The target is a bacterial WYL domain-containing protein. Its binding site spans a helix that mixes charged and nonpolar side chains, neighbouring loops and strands, and a largely hydrophobic patch on another helix.

Target sequence: MGGGGSGEERAQALVLRDVAEQGYTVHARITVDAPADEVLARINPTVGVVERVDDDHCVLVTGADSVHTIAAYIGMLGMDFHVTDPPELVAALELMAARYLRALPTHRP

The starting design is an 83-residue minibinder with an N-terminal loop and two helices: GNYGYMGPPSEKNLRRIQRMIRRLEREEREAEAKIAAARAAAPGAPPSPPEREDMDRLAALRRLKEAAYEHEEYMKREIALMQ

Predicted structure:
């Protein structure tokens, strides 16, 4: 998130409006444990809006036609994140996590 | 970079980015018109705070438009490769 006045905020509102109006079946807010500028550097700005929370946290607001699409996308960020809604996205992330763990060398619990 | 595209290449997603481009182009023209009107109304004066906000908005809209054009070209290329 660069510096700027309400003009930049109004432009970001256009992206948020577009995400809301494109008819995506899934919408998500993903809390990311990284500075907003770092997340912005890794995403295409047409994907969604990054809302700053503090120096080390932000929220990605986005949409897609599948929870699996969103889960894969945020998995590529290389940053820790937290999701509480929608429940289908949480479930998709749980399945992906289990799949990744099964792919690793065998470990004792 | 290209890490930012949400969802697979498809005609539906191409139409979505094209719709976003049309919105960005419209908003760009509106911002340009507001800035031009402010200049005509106060020739020689420095930009007022509302005009500076419109100028910042225009710059942000242009950056978004360029990103959207890149996204559209990616979608067109990938769809063509599927055929």
């Amino acid at each position: 998130m660069g510096g700027g006045g309400s003009g930049e905020e109004r432009a970001q509102a256009l992206v948020l409006r577009d995400v809301a109006e494109q008819g995506y079946t899934v919408h998500a807010r993903i809390t990311v444990d990284a500075p907003a500028d770092e997340v912005l550097a890794r995403i295409n700005p047409t994907v969604g809006v990054v809302e700053r929370v503090d120096d080390d946290h932000c929220v990605l607001v986005t949409g897609a036609d599948s929870v699996h699409t969103i889960a894969a996308y945020i998995g590529m960020l290389g940053m820790d994140f937290h999701v509480t809604d929608p429940p289908e996205l949480v479930a998709a992330l749980e399945l992906m996590a289990a799949r990744y763990l099964r792919a690793l060398p065998t470990h004792r619990p | 970079g290209n890490y930012g595209y949400m969802g697979p290449p498809s005609e539906k997603n191409l139409r979505r980015i094209q719709r976003m481009i049309r919105r960005l182009e419209r908003e760009e023209r509106e911002a340009e018109a507001k800035i031009a009107a402010a200049r005509a109304a106060a020739p020689g004066a420095p930009p007022s705070p509302p005009e500076r906000e419109d100028m910042d908005r225009l710059a942000a809209l242009r950056r978004l438009k360029e990103a959207a054009y890149e996204h559209e070209e990616y979608m067109k290329r990938e769809i063509a490769l599927m055929q």

The binder's loop lies near target Tyr73, its first helix runs past target Leu14, Asp18 and Gln22, and its second meets target Arg10, Ala11, Pro45 and Thr46. Every structure and change in binding described here is computed, not measured.

The first round makes D54S in the second helix of the starting design, which is the current lead. The variant is predicted to be neither a stronger nor a weaker binder. Binder Asp54 forms a salt bridge with target Arg10, whereas the uncharged serine finds no lasting partner. The bridge may be worth little, although new contacts from binder Tyr3 to target Arg42 and Leu77 could mask its loss. The edit is dropped.

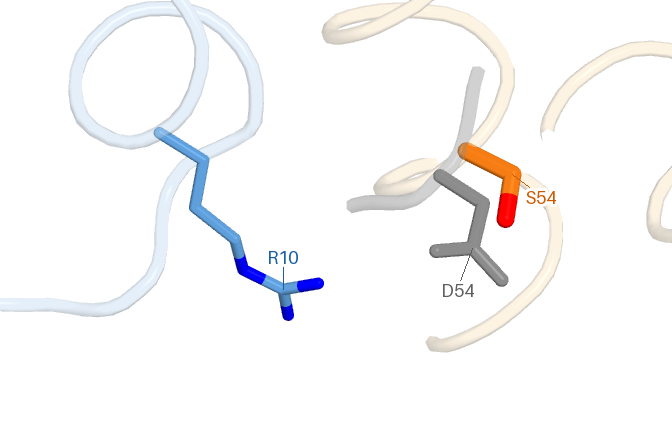
D54S beside target Arg10, with the old side chain in gray, the new one in orange and target residues in blue. Throughout, dashed lines are the polar contacts of just the one model drawn; some don't hold up in repeat predictions, and the text doesn't count them.

After A67R, also in the second helix, the binder is expected to hold the target more tightly than the current lead does. Alanine and arginine both rest against target Pro45. Arginine's long hydrocarbon stem may cover the proline ring more fully, but contacts also shift elsewhere, so the cause is uncertain. This variant becomes the current lead.

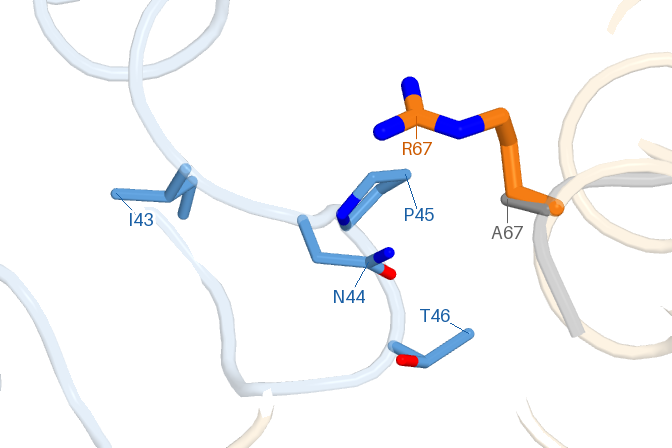
A67R with target Ile43, Asn44, Pro45 and Thr46.

The model suggests that R23K, in the first helix, leaves affinity lower than before. Binder Arg23 forms salt bridges with target Asp18 and Glu21 and leans on Leu14. Lysine instead hydrogen-bonds to the backbone of target Asp18 and touches Val19. The whole binder shifts, and its loop loses contacts with target Tyr73 and Asn44. Keeping the charge evidently does not keep the geometry, and Arg23 stays.

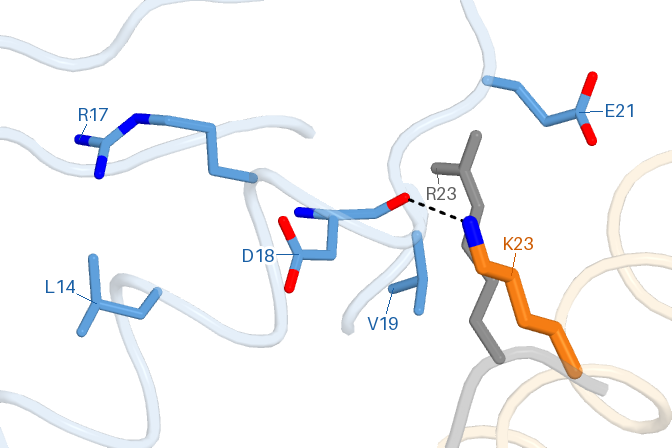
R23K with target Leu14, Arg17, Asp18, Val19 and Glu21.

With R16G, earlier in the same helix, the modelled binder appears to bind far less tightly. Binder Arg16 hydrogen-bonds with target Gln22, lies against Tyr24 and pairs with the charge of Asp65. The glycine variant cannot be placed reliably on the target. Losing so versatile a side chain probably removes an anchor, and glycine may also loosen the helix. The edit is discarded.

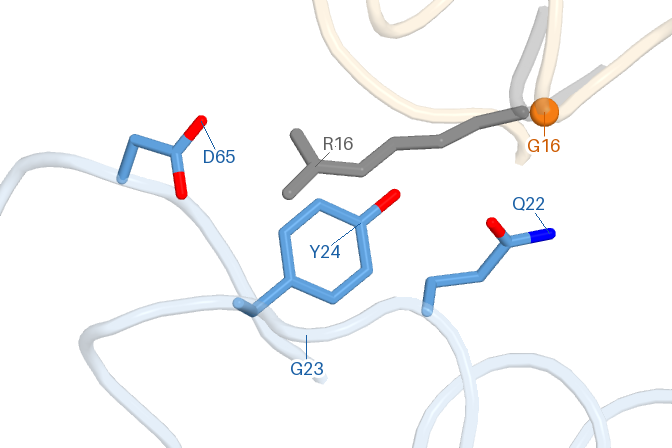
R16G, with the variant laid onto the earlier design's pose, near target Gln22, Gly23, Tyr24 and Asp65.

For the H71S variant, edited in the second helix, the predicted strength of binding shrinks sharply. Binder His71 hydrogen-bonds to target Thr46, and with serine no dependable bound arrangement emerges. Serine can form hydrogen bonds too, but it is plausibly too short to span this gap. The current lead keeps its histidine.

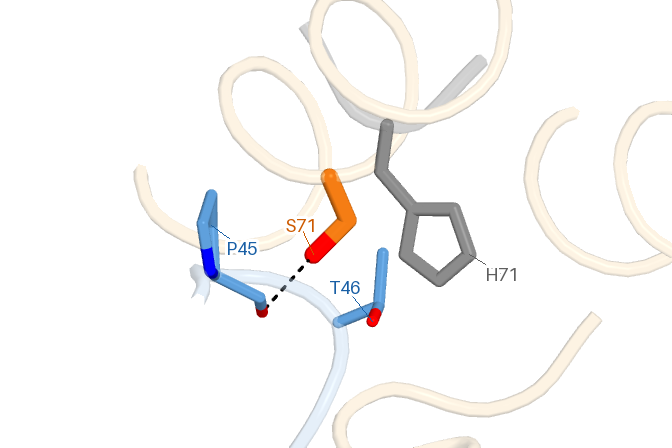
H71S with target Pro45 and Thr46.

The next round builds N2P into the current lead's loop, giving a binder computed to be about equally strong. Binder Asn2 has no steady partner, and proline only grazes target Met76. This position seems too peripheral for proline's rigidity to matter, and the edit is left behind.

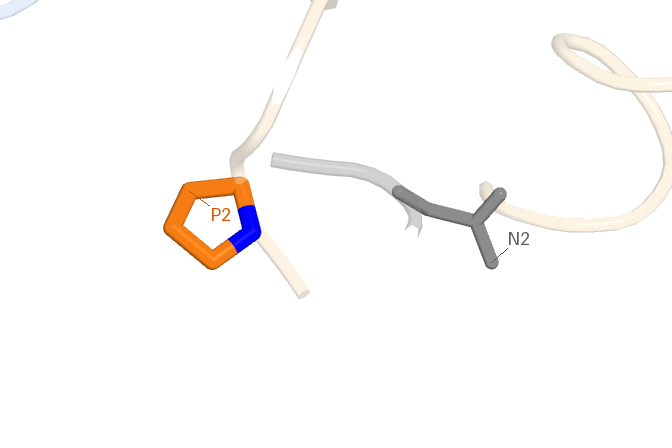
N2P, with the old binder laid onto the new pose and no target residue near enough to draw.

After L24A, in the first helix, the binder is predicted to hold on far more loosely than the current lead. Binder Leu24 makes a hydrophobic contact with target Leu14, while the alanine variant has no convincing docked position. A lone methyl group may leave a gap there or give the binder's own helices less support. Leu24 is retained.

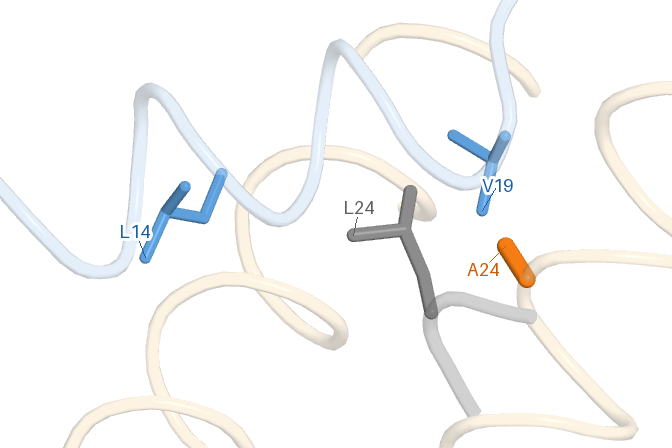
L24A with target Leu14 and Val19.

According to the model, E53K in the second helix leaves affinity about where it was. In the current lead, binder Glu53 forms a salt bridge with target Arg10; lysine gives this up and merely brushes target Ser6. That even a charge reversal is tolerated suggests that ion pairs with Arg10 contribute little. The edit is not kept.

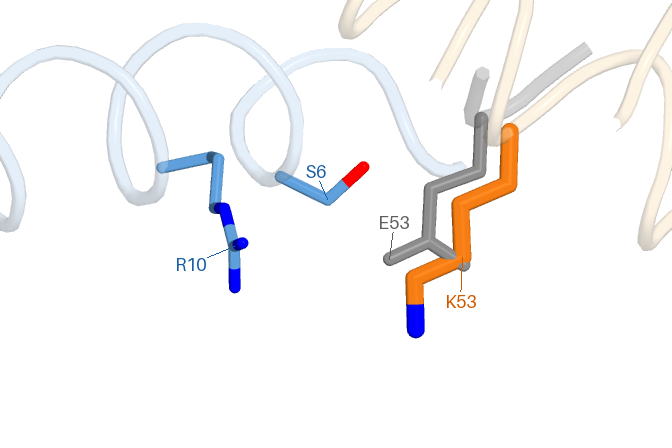
E53K with target Ser6 and Arg10.

With Y3F in its loop, the binder appears in the prediction to bind about as tightly. Binder Tyr3 rests on target Met76. Phenylalanine, lacking the hydroxyl, also reaches target Arg42, Ile43, Tyr73 and Leu77, and its backbone hydrogen-bonds to that of Arg42. Binder Glu53 meanwhile loses its salt bridge. The contacts do not explain why the broader footprint brings no gain, and Tyr3 stays.

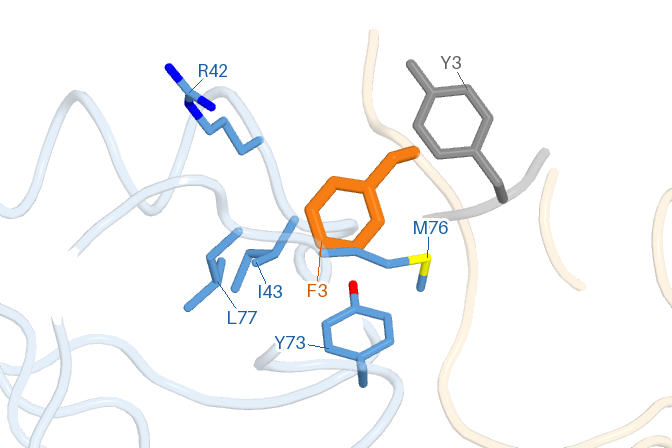
Y3F, with the old binder laid onto the new pose, among target Arg42, Ile43, Tyr73, Met76 and Leu77.

For the loop variant G4I, the computed strength of binding falls steeply. Binder Gly4 hydrogen-bonds through its backbone to target Tyr73, and with isoleucine the model cannot settle on a placement. A branched side chain restricts the backbone far more than glycine does, which the loop, as it stands, may not accommodate. The current lead is unchanged.

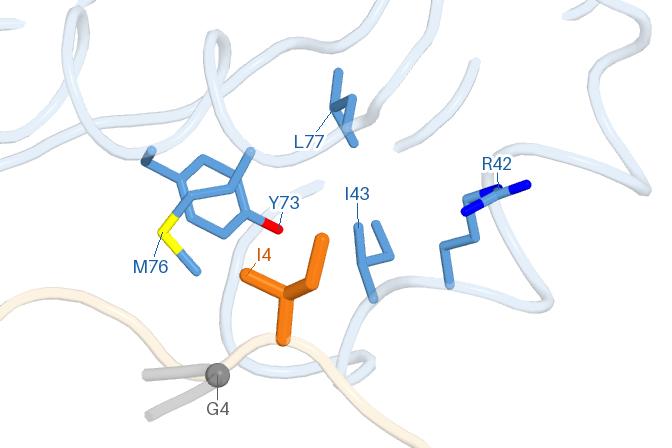
G4I with target Arg42, Ile43, Tyr73, Met76 and Leu77.

Another round builds M6F and G7N together into the loop, and the variant is predicted to be much the weaker binder. Binder Met6 nestles among target Val47, Thr62, Ala64, Thr69, Ile70 and Tyr73, of which phenylalanine keeps only Tyr73. Binder Gly7 skims target Thr69, Asn7 skims Tyr73 instead, and the hydrogen bond from binder Gly4 disappears. A rigid ring may not fit where flexible methionine does, but this round cannot separate the two edits. The pair is dropped.

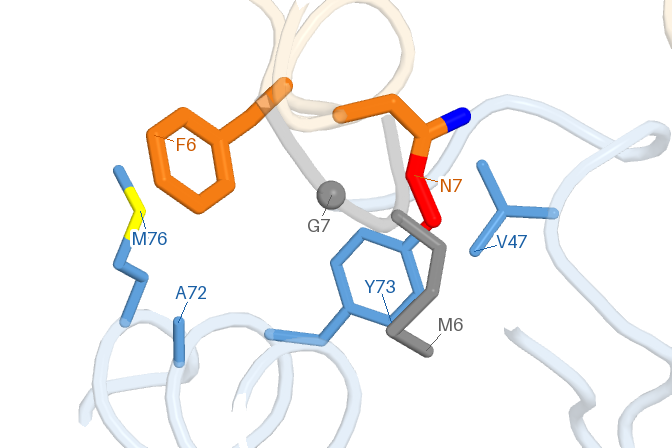
M6F and G7N, with the old binder laid onto the new pose, near target Val47, Ala72, Tyr73 and Met76.

After G4I and G7N together, the binder is expected to hold the target more tightly than the current lead does. In place of glycine's bond to target Tyr73, binder Ile4 makes backbone-to-backbone hydrogen bonds with target Arg42 and Asn44 and lays its side chain on the hydrophobic patch of Tyr73, Met76 and Leu77. Where Gly7 hardly met the target, binder Asn7 hydrogen-bonds to the backbone of target Gly63 and touches Ala64. Binder Met6 gives up target Ala64 and Thr69, while binder Arg67 gains a backbone hydrogen bond to target Asn44.

Since G4I alone is strongly unfavorable in the predictions, Asn7 may hold the loop in a shape that lets isoleucine fit. G7N is never tried alone, so its independent worth is unknown. Both edits enter the current lead.

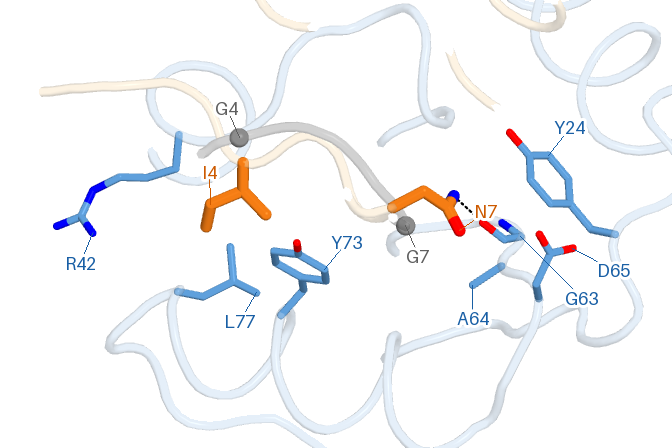
G4I and G7N with target Arg42, Gly63, Ala64, Tyr73 and Leu77 among the residues drawn.

The model suggests that M20L, in the first helix, leaves affinity higher than before. Binder Met20 touches target Val15, Asp18 and Thr46, and leucine keeps only Asp18 and Thr46, so the contacts do not account for the gain. Leucine favors helices and has less flexibility to lose on binding, which may help. The edit is carried forward.

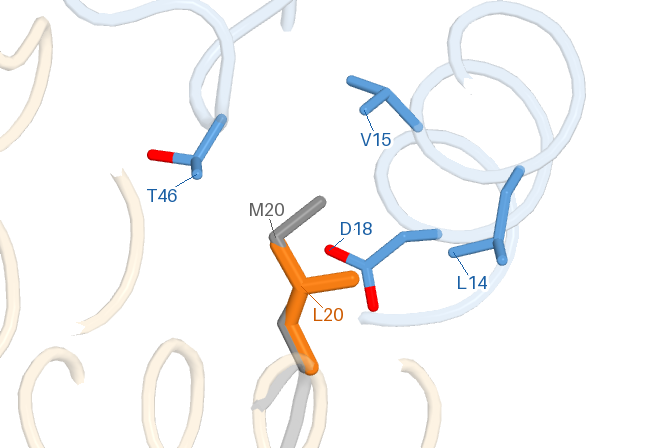
M20L with target Leu14, Val15, Asp18 and Thr46.

With R57F in the second helix, the modelled binder appears to bind more tightly. Binder Arg57 presses against target Arg10, bringing like charges together. Phenylalanine keeps that contact without the charge and extends to target Ala11 and Leu14, so relief of repulsion and better nonpolar coverage probably both contribute. Binder Asp54 also gains a salt bridge to target Arg10, while binder Arg23 and Leu24 lose touch with target Leu14. The variant becomes the current lead.

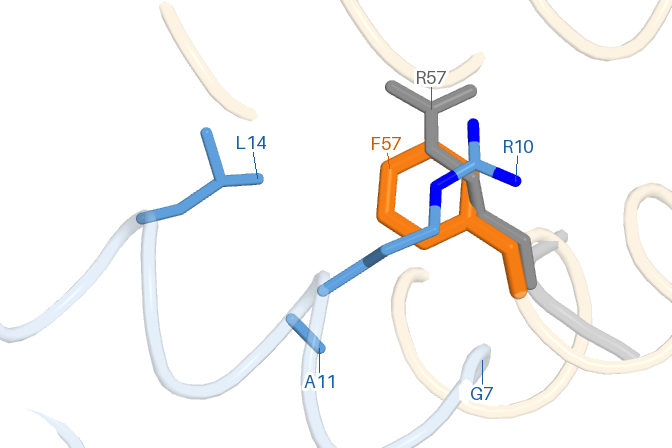
R57F with target Gly7, Arg10, Ala11 and Leu14.

For the R23E variant, edited in the first helix, the predicted strength of binding persists. Binder Arg23 now pairs with target Glu21 but sits close to the positive Arg17. Glutamate pairs with target Arg17 instead, as does binder Glu27, in what looks like an even trade. A positive charge is thus not essential in this setting, and lysine's earlier result may owe more to the shifted pose. The edit is not adopted.

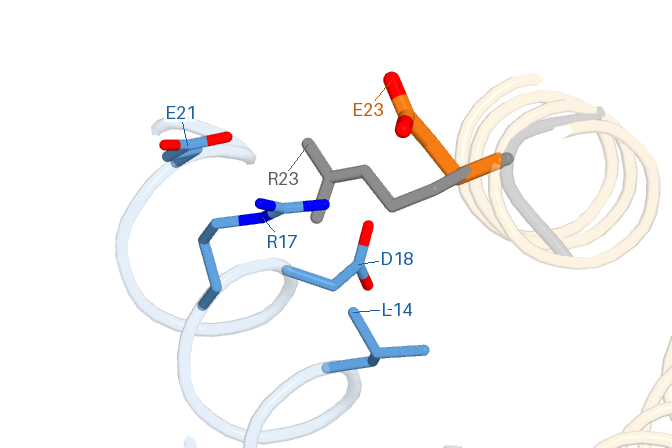
R23E with target Leu14, Arg17, Asp18 and Glu21.

D54S is built again, now from the updated current lead, and is computed to be neither stronger nor weaker. Serine once more loses the salt bridge to target Arg10 and makes no steady contact. Binder Glu53 takes over the pairing, which suggests that the neighbouring acids can stand in for each other. Asp54 remains.

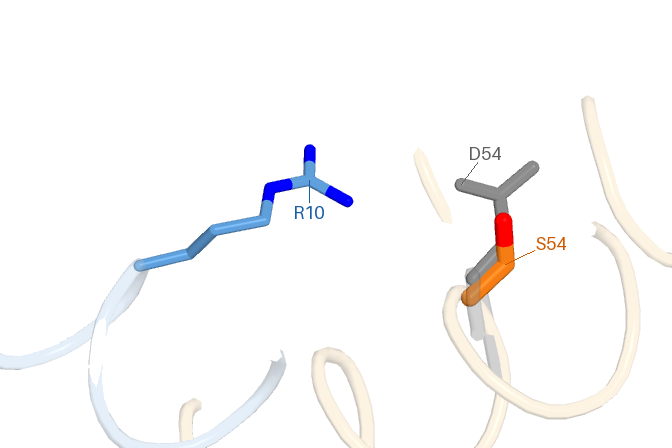
D54S beside target Arg10.

After R19Q, in the first helix, the binder is predicted to hold on about as tightly as the current lead. Binder Arg19 only just reaches target Glu21 and Gln22, whereas glutamine hydrogen-bonds to Gln22. Such a bond competes with water and may bring little net benefit. The edit is set aside.

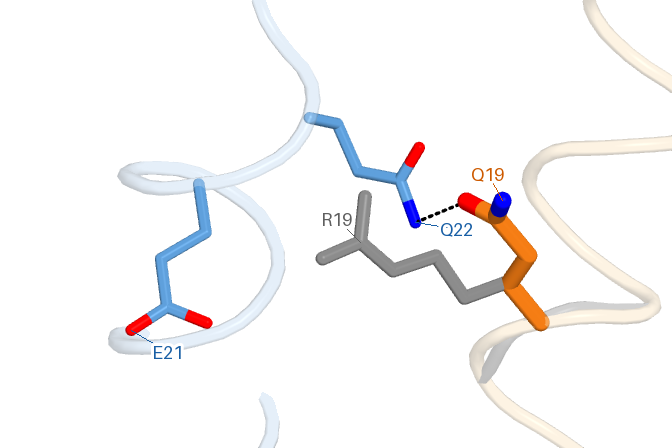
R19Q with target Glu21 and Gln22.

The best design overall carries G4I, G7N, M20L, R57F and A67R, and is predicted to bind far better than the start, with a confidently modelled interface: GNYIYMNPPSEKNLRRIQRLIRRLEREEREAEAKIAAARAAAPGAPPSPPEREDMDFLAALRRLKERAYEHEEYMKREIALMQ

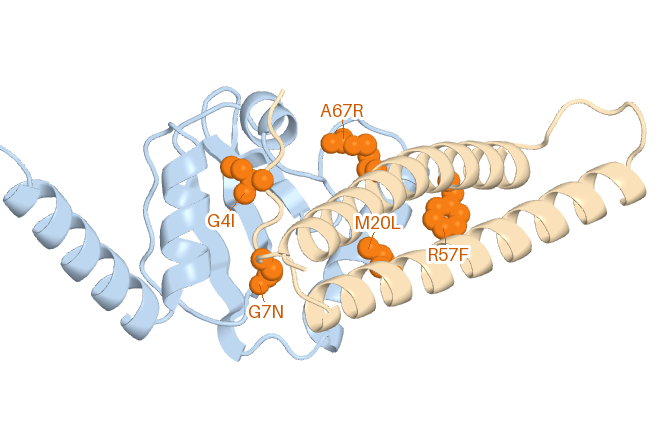
The whole final complex, with the target in pale blue, the binder in pale orange and the side chains that differ from the start as orange spheres.

In the binder's loop, the predictions favor Ile4 and Asn7 as a pair: a hydrophobic side chain over target Tyr73, Met76 and Leu77, and a polar one bonded to the target backbone at Gly63. Between them, flexible Met6 reaches target Val47 and Thr62.

In the helices, they favor a long, positive hydrogen-bond donor at binder position 16 for target Gln22 and Asp65, and histidine at 71 for target Thr46. They also favor leucine at binder positions 20 and 24, although Leu24 no longer contacts the target directly in the final design. An uncharged aromatic ring suits binder position 57, against target Arg10, Ala11 and Leu14, and arginine is preferred to alanine at binder position 67, over target Pro45.

The predictions argue against shrinking binder Arg16, Leu24 or His71, placing lysine at 23, introducing Ile4 without Asn7, or combining Phe6 with Asn7. The charge edits at binder positions 19, 53 and 54, like glutamate at 23, make little difference. Predicted binding to this target seems to rest more on well-fitted nonpolar side chains and a few precisely placed polar anchors.